The target is a BFN domain-containing protein. The site considered here spans a strand, a neighboring helix and loop, and a partly helical stretch near the C-terminus.

Target sequence: MVEVHVAGVALDQISNMPIIILKDNDERELPIWVGMFEAQAILMVLENITPPRPMTHDLLKNVVYTLGANLKRVVITGLNNNTYFAKLIIFIDGAIREIDSRPSDAIALALRTNSPIYVDPSVMSSSIPITPIDDEEVRRFKEQLKNIELEDFL

The starting design is a 90-residue minibinder that meets the site with two helices: GYIQQLIDLRKEFSAAPNRVFSLLLALFIRKNFKIEVTDGEDASDKDKEAKKKAIRKNYRKDKKKLIDEQEPIFDNIEARIIAINEKMAQ

Folding the sequences together gives this model.
């Protein structure tokens, strides 16, 4: 397993979708495409933004802890039809339980619990390598930023 | 070589600490929470709407400032890519 951290949230220039950037100790990046609500949930923790009311991932953390469980780690597994899977590795009643999760929810929970995030080596090795940049990509991104209305993603 | 320079420029363009989208999204999230807090205040509807209007105005100002500050950085990266591509075509 390869340990990663959340390096940030970016916008995919082509799909106009948020991307969660995971990075390992060798500066390899794994982009994960998510929805705007999922991106917000993750970014709030990264930027120490406190919501005025408890949100779903805060409730999920509280339920896990109240039931006497502990999130030991999350694992980004599998790439099936360009879709990543995740597992929550939970210790409860003296045993390890694995719970299927979306990567976005697993990451959001891991950040709130300060739990490590791992990626299966096969997923990391199949990630898209860094390619040469094209000036059209820069122009497209500048246009996206100039015209961006984040309300439109909701 | 030239290809590696274009790869290095992609890294510069995509650097996580300087990603403008994260900063824009953070501004947007903070604006929405300030509006939500304002809606819950013990004040008149007129006072709440005036405060929310000011919050939205400040958000638009801060958004424009952030985008404007990034434009010369991206213009510089674009110009450097074009120059490299022209040299490769020779």
């Amino acid at each position: 397993m390869v340990e990663v951290h959340v390096a940030g949230v970016a916008l995919d220039q082509i799909s106009n979708m948020p991307i969660i950037i995971l990075k390992d100790n060798d500066e390899r990046e794994l982009p994960i495409w998510v929805g705007m609500f999922e991106a917000q949930a993750i970014l709030m923790v990264l930027e120490n933004i406190t919501p005025p009311r408890p949100m779903t991932h805060d409730l999920l953390k509280n339920v896990v802890y109240t039931l006497g469980a502990n999130l030991k780690r999350v694992v980004i597994t599998g790439l099936n039809n360009n879709t990543y899977f995740a597992k929550l590795i939970i210790f409860i009643d003296g045993a390890i339980r694995e719970i299927d999760s979306r990567p976005s929810d697993a990451i959001a929970l891991a950040l709130r619990t300060n739990s490590p995030i791992y990626v299966d080596p096969s997923v990391m090795s199949s990630s898209i390598p860094i390619t040469p940049i094209d000036d059209e990509e820069v122009r497209r991104f500048k246009e996206q930023l100039k015209n961006i209305e984040l309300e439109d993603f909701l | 070589g030239y290809i590696q320079q274009l790869i290095d420029l992609r890294k510069e363009f995509s650097a996580a600490p300087n990603r403008v989208f994260s900063l824009l999204l953070a501004l947007f999230i903070r604006k929405n929470f300030k509006i939500e807090v304002t809606d819950g205040e013990d004040a008149s509807d007129k006072d709440k709407e005036a405060k929310k209007k000011a919050i939205r105005k400040n958000y638009r100002k801060d958004k424009k400032k952030l985008i404007d500050e990034q434009e010369p950085i991206f213009d510089n990266i674009e110009a450097r890519i074009i120059a490299i591509n022209e040299k490769m075509a020779q």

All structures and effects below come from a structure prediction model and its scoring of the interface, and none has been confirmed by experiment. Each mutant is built on and compared with the template, the best binder so far.

What happens with Ile29Val? The score is essentially unchanged, so the template stays. In the binder's first helix, Ile29 rests against target Gln40, Leu43, Met44 and Ile49. Valine loses Leu43 but keeps the rest, suggesting that a smaller branched hydrophobic residue is enough.

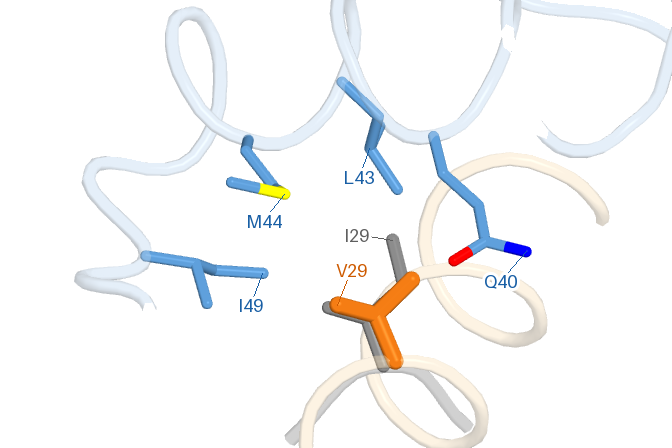
Ile29Val, with the old side chain gray, the new one orange, and target Gln40, Leu43, Met44 and Ile49 blue. Each close-up shows one of several predicted models, with close polar atoms joined by dashes; some don't hold up in repeat predictions, and the text doesn't count them.

Does Arg19Lys make a difference? It scores about level with the template and is not kept. Both side chains are positive, and neither holds a steady target contact from this first-helix position.

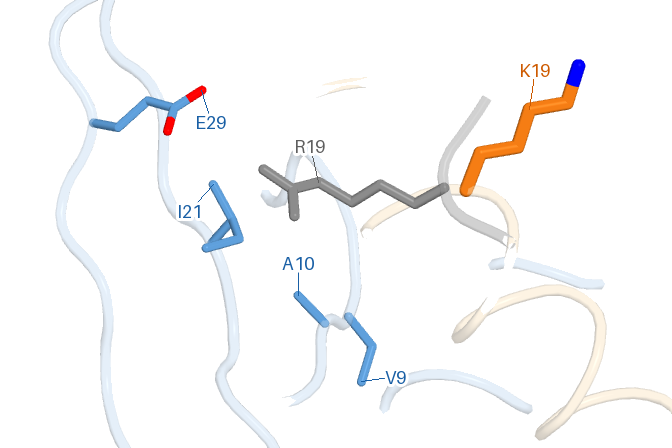
Arg19Lys with target Val9, Ala10, Ile21 and Glu29.

How does Ser22Leu/Leu25Met/Phe33Thr fare? It is far inferior by the score. Leu22 reaches target Leu43 and Glu47 but gives up serine's hydrogen bond to the backbone of target Val9. Met25 only grazes the target, where leucine lay against Met36, Ala39, Gln40 and Leu43. Phe33 covered target Met44, Met55 and the loop from Ile49 to Pro52, of which threonine keeps only Pro52. Any of these losses could contribute.

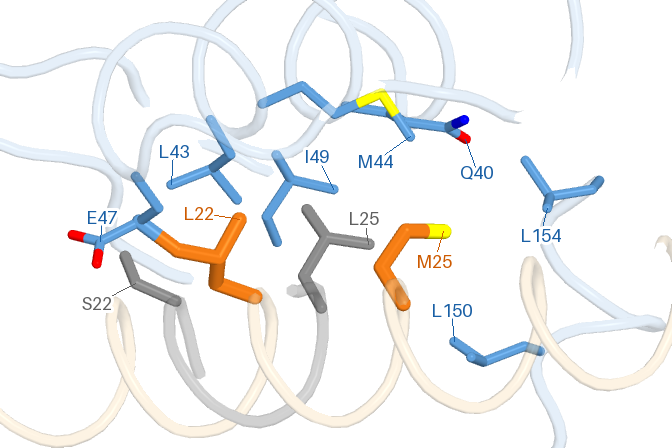
Leu25Met and Ser22Leu with target Gln40, Leu43, Glu47 and Leu150.

What about Ala26Trp? This is predicted to destabilize the complex greatly. Alanine lightly brushes target Leu43, Glu47 and Ile49. Tryptophan settles against Ile49, but binder Ile29 loses that same residue, binder Leu25 loses target Ala39, and the binder's Ser22 hydrogen bond disappears. The bulky ring probably keeps the helix from seating closely.

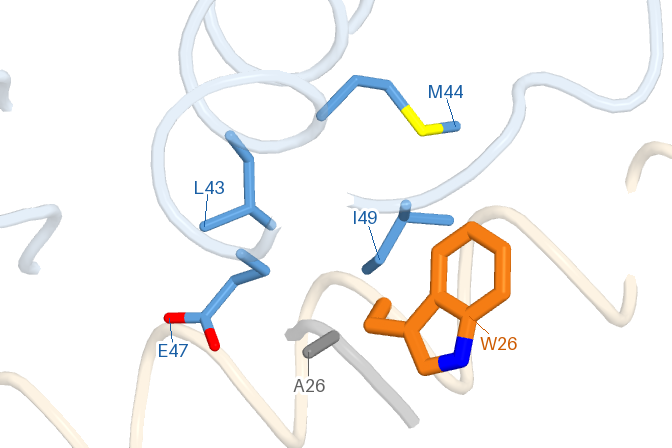
Ala26Trp with target Leu43, Met44, Glu47 and Ile49.

In the second helix, what does Phe74Gly do? The mutant is far inferior by the score, and the model cannot place it reliably. Glycine removes a ring that lay against target Phe141, Lys142 and Leu145, and its flexibility may also weaken the helix.

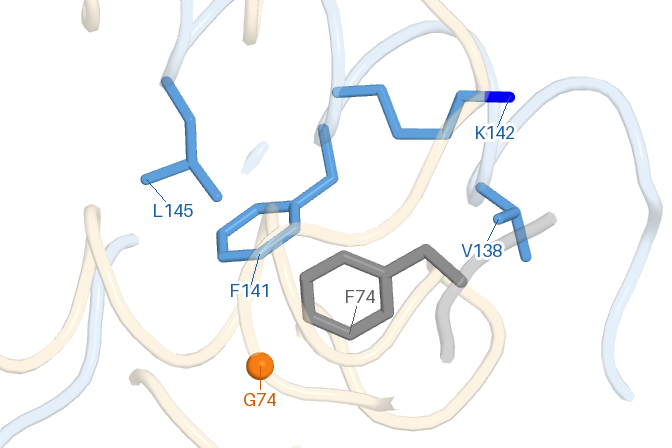
Phe74Gly laid onto the template's pose, with target Phe141, Lys142 and Leu145.

Where does Asn18Thr/Gln70Tyr rank? It is superior by the score and becomes the template. Asn18 had no steady partner, whereas threonine sits against Gly8 and Ala10 on the target strand, a small surface that may suit its methyl group. Binder Arg19 gains a salt bridge to target Glu47, while binder Phe21 loses target Met36. Position 70 makes no lasting contact before or after, but neither mutation is tested alone, so the credit cannot be divided.

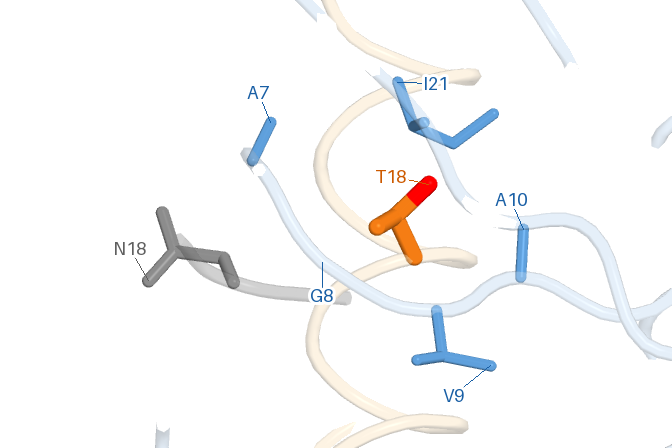
Asn18Thr, with the old binder laid onto the new pose, beside target Gly8, Val9 and Ala10.

What comes of Phe13Glu/Phe33Pro/Ile82Val? A large destabilization is predicted, with no dependable binding geometry. Glutamate puts a charge where Phe13 met the target's hydrophobic Ile133, Val138 and Phe141. Proline removes the broad Phe33 contact and may distort the helix, while valine shortens the side chain beside target Asp135. Their separate effects are unknown.

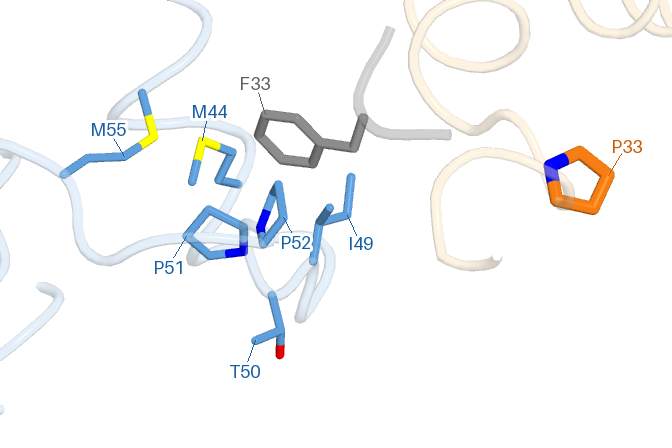
Phe33Pro laid onto the template's pose, with target Met44, Ile49, Pro52 and Met55.

How does Glu36Trp/Phe74Ile/Glu78Asp compare? It roughly ties with the template and is set aside. Trp36 keeps target Pro52 and adds Arg53. Ile74 holds target Phe141 and Lys142 but loses Leu145. The shorter Asp78 keeps the salt bridge to target Arg139, loses the one to Lys142 and lies near the like-charged Asp135. Binder Glu71 now pairs with target Lys142, so gains and losses may cancel.

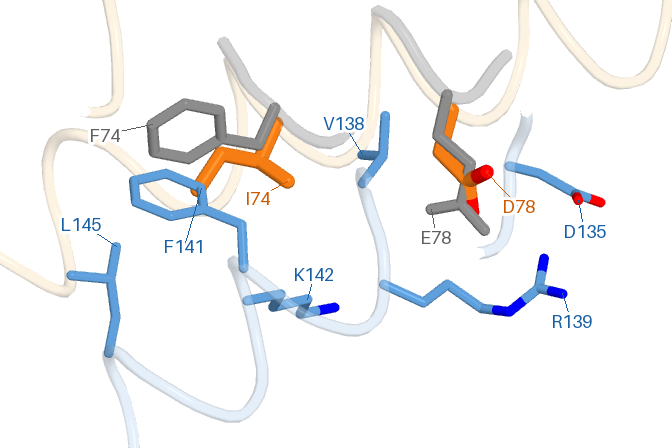
Glu78Asp and Phe74Ile with target Asp135, Arg139, Phe141 and Lys142.

What is the effect of Phe13Val? It is predicted to stabilize the complex and is carried forward. Valine gives up target Val138 and Phe141 and only skims Ile133. Binder Leu6 and Leu9 now close against target Ile133, and binder Glu36 forms a salt bridge with target Arg53. The contacts at position 13 do not explain the gain, though these adjustments elsewhere might.

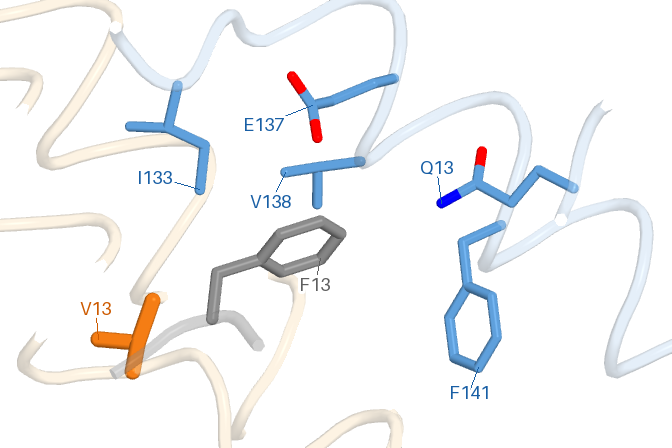
Phe13Val with target Ile133, Val138 and Phe141.

And Ile29His/Asp75Trp/Ile81Asn? By the score it is far inferior, and its placement is uncertain. Polar side chains replace Ile29, which touched target Gln40, Leu43 and Ile49, and Ile81, which lay along target Ile133 to Asp135. Tryptophan also removes the charge that paired Asp75 with target Lys142. Both packing and charge pairing plausibly suffer.

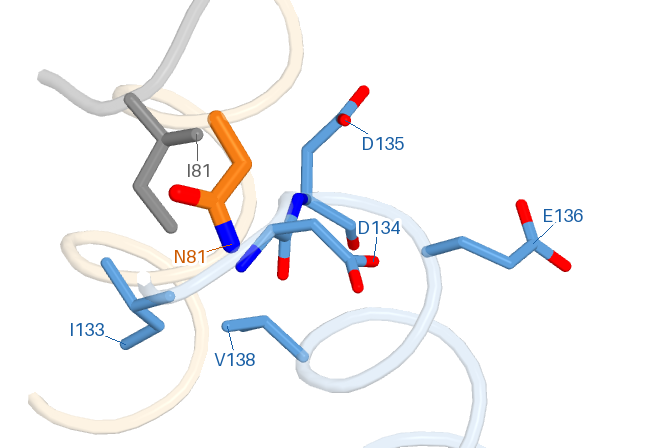
Ile81Asn laid onto the template's pose, with target Ile133, Asp134 and Asp135.

What follows from Arg10Asp/Phe21Ile? The pair is predicted to destabilize the complex severely, leaving no trustworthy pose. Arg10 hydrogen-bonded to the backbone of target Thr131 and Pro132 and paired with Glu137, which aspartate could repel. Phe21 linked the target's Val9, Ala10 and Leu11 with its Ile148 and Leu150, a span that isoleucine may not fill.

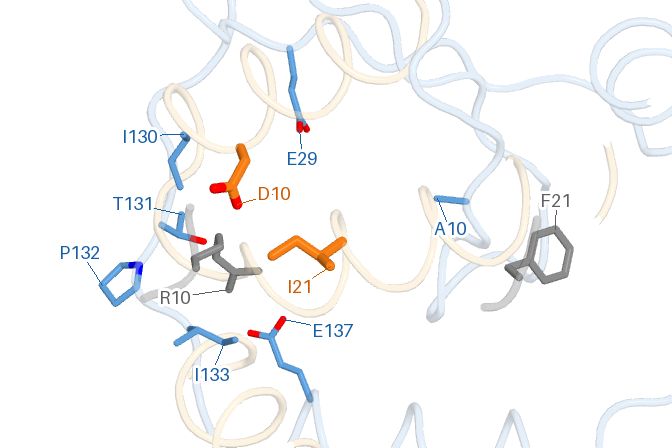
Phe21Ile and Arg10Asp laid onto the template's pose, with target Ala10, Thr131, Pro132 and Glu137.

How does Phe28Val/Lys63Leu/Ile67Met turn out? It is far inferior by the score. Val28 loses the ring's contacts with target Leu150, Glu151 and Leu154. Leu63 cannot replace lysine's hydrogen bond to the backbone of target Ile148 or its salt bridge with Glu149. Met67 still touches target Leu145, so a looser hold on the target's tail is the likelier cause.

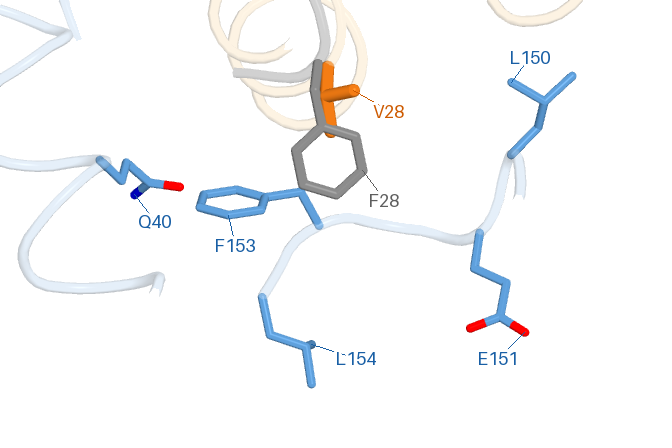
Phe28Val with target Leu150, Glu151 and Leu154.

What does the model make of Ile7Trp/Thr18Tyr/Phe74Tyr? It predicts a much less stable complex, although each new side chain touches more of the target. Trp7 adds target Ile130 and Thr131, Tyr18 trades target Gly8 for Ile21 and a hydrogen bond to Glu29, and Tyr74 adds target Val138. However, the backbone hydrogen bond between binder Leu6 and target Ile133 is lost, hinting that the extra bulk disturbs the fit.

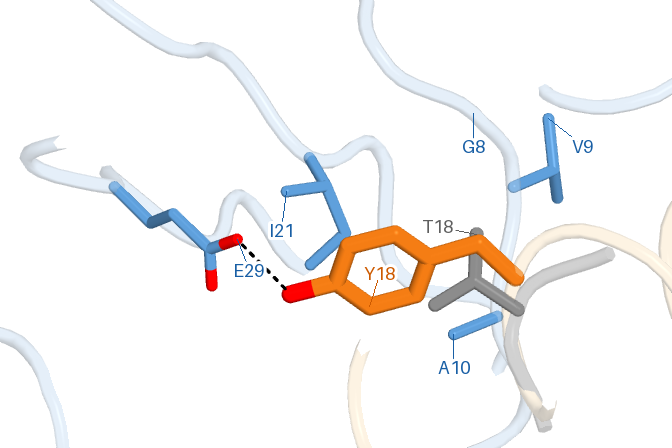
Thr18Tyr with target Gly8, Ala10, Ile21 and Glu29.

Where does Val13Phe/Pro17Ser/Ile84Val land? Superior by the score, it becomes the template. The restored Phe13 meets target Ile133, Glu137, Val138 and Phe141, while binder Leu6 and Leu9 give up their packing against Ile133. Ser17 touches target Phe141 as proline did, and position 84 has no steady contact in either form. Since valine earlier outscored phenylalanine at position 13, the ring alone is an unlikely explanation. Removing proline may relax the helix and help the ring fit.

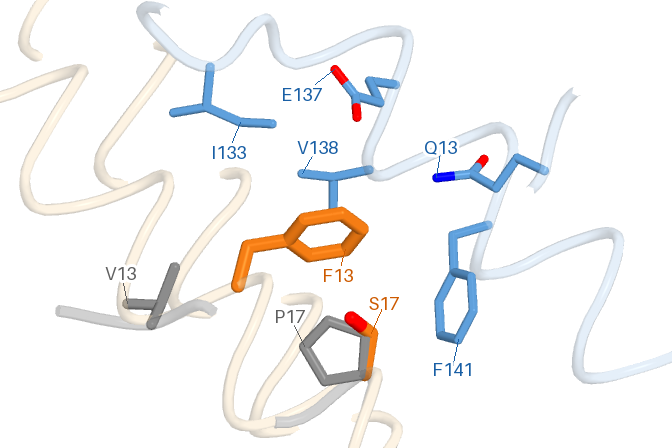
Val13Phe and Pro17Ser with target Ile133, Glu137, Val138 and Phe141.

What does Leu25Pro do? It is predicted to destabilize the complex greatly. Of leucine's target partners Met36, Ala39 and Leu43, proline keeps only Leu43. Binder Thr18 and Phe21 also lose target Ala10 and Val9, respectively. Proline lacks the backbone hydrogen that helical bonding needs, so distortion may compound the lost packing.

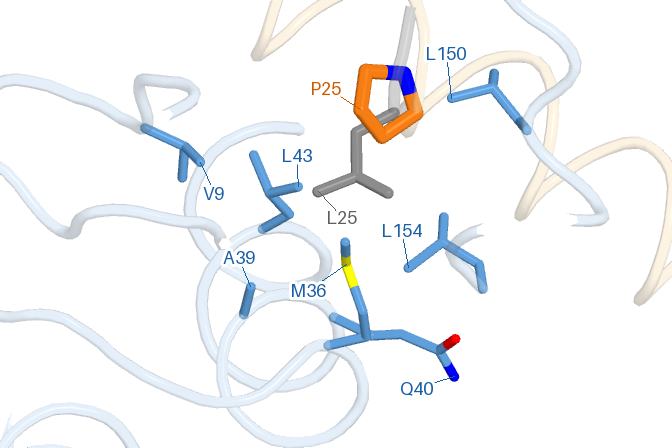
Leu25Pro with target Val9, Met36, Ala39 and Leu43.

Does Glu71Lys shift the score? Not appreciably, and the template stays. Reversing this second-helix charge removes a salt bridge to target Lys146 and leaves no steady contact, so that bridge appears to contribute little.

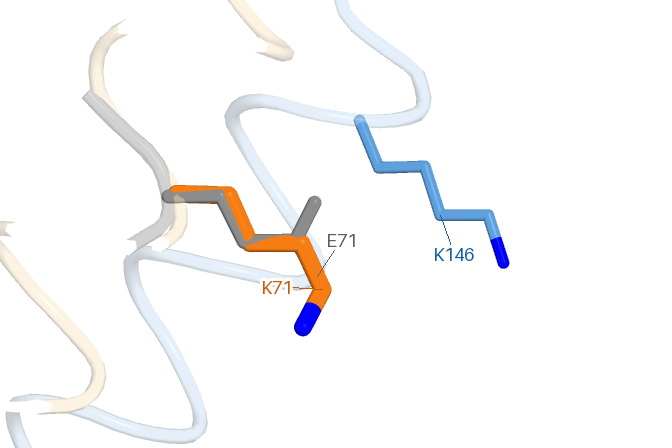
Glu71Lys with target Lys146.

How about Ala26Trp/Phe28Met/Arg30Tyr? The mutant is far inferior by the score. Trp26 keeps target Glu47 and adds Ile49, but Tyr30 loses arginine's packing against Ile49 and its hydrogen bond to the Glu47 backbone. Met28 trades target Glu151 and Leu154 for Glu149, and binder Phe21 loses target Ile148 and Leu150. Ala26Trp scored poorly alone on an earlier template, so it probably contributes here.

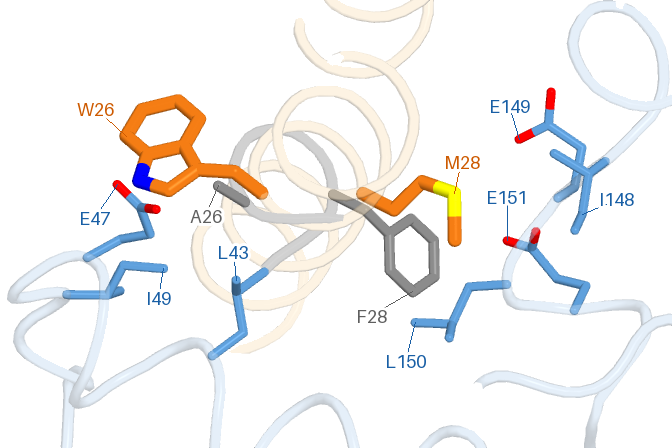
Phe28Met and Ala26Trp with target Glu47, Ile49, Glu149 and Leu150.

What happens with Arg10His? The score holds about steady, and the mutation is not adopted. Histidine still lies against target Ile130 and Ile133 and hydrogen-bonds to the Thr131 backbone. Arginine's other hydrogen bonds and its salt bridge to target Glu137 are lost, and so seem dispensable here.

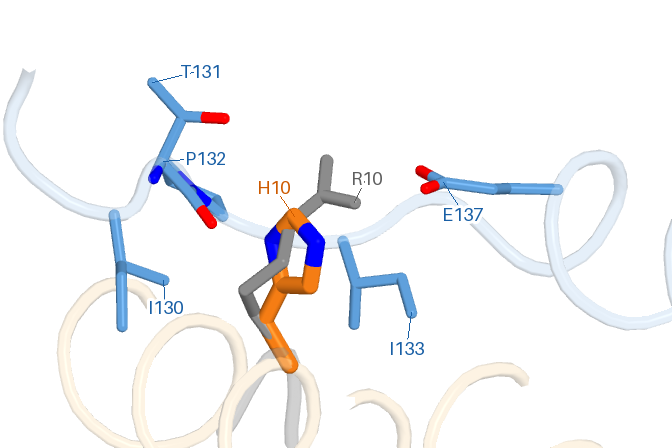
Arg10His with target Ile130, Thr131, Ile133 and Glu137.

The best design overall is the template produced by Val13Phe/Pro17Ser/Ile84Val. It differs from the start by Pro17Ser/Asn18Thr/Gln70Tyr/Ile84Val, is far superior to it by the score, and has a confidently predicted interface.

Final sequence: GYIQQLIDLRKEFSAASTRVFSLLLALFIRKNFKIEVTDGEDASDKDKEAKKKAIRKNYRKDKKKLIDEYEPIFDNIEARIIAVNEKMAQ

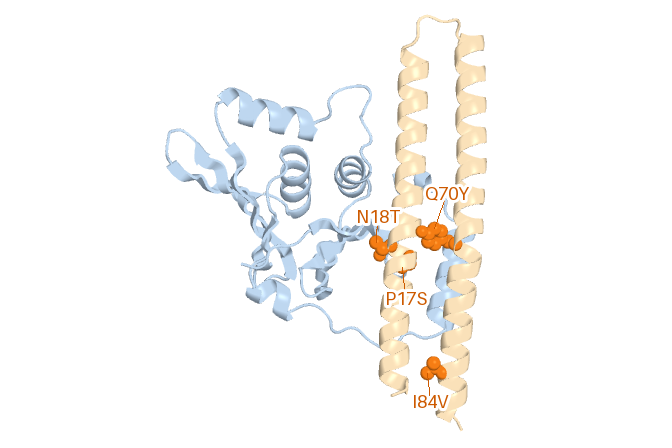
The whole final complex, with the target pale blue, the binder pale orange and the side chains that differ from the start as orange spheres.

Against this target, the predictions favor a first helix with a long hydrophobic face. Binder Phe21 spans the target's strand and tail, Phe28 meets the tail, Leu25 and isoleucine or valine at 29 lie on the target helix, and Phe33 covers the adjoining loop. Small residues suit the close approaches, with threonine at 18, a hydrogen-bonding serine at 22 and alanine at 26. Position 13 takes valine or phenylalanine depending on context, and the second helix needs a substantial hydrophobic side chain at 74, such as phenylalanine or isoleucine.

The favored designs also hydrogen-bond to the target backbone through binder Leu6, Arg30, Lys63 and arginine or histidine at 10, whereas the salt bridges from positions 10 and 71 appear optional. Many of these preferences are inferred from combined mutations. The clearest things to avoid, each tested alone, are tryptophan at 26, proline at 25 and glycine at 74. More tentatively, the predictions disfavor polar or charged replacements in the hydrophobic face, and extra bulk that gains contacts at the cost of backbone hydrogen bonds.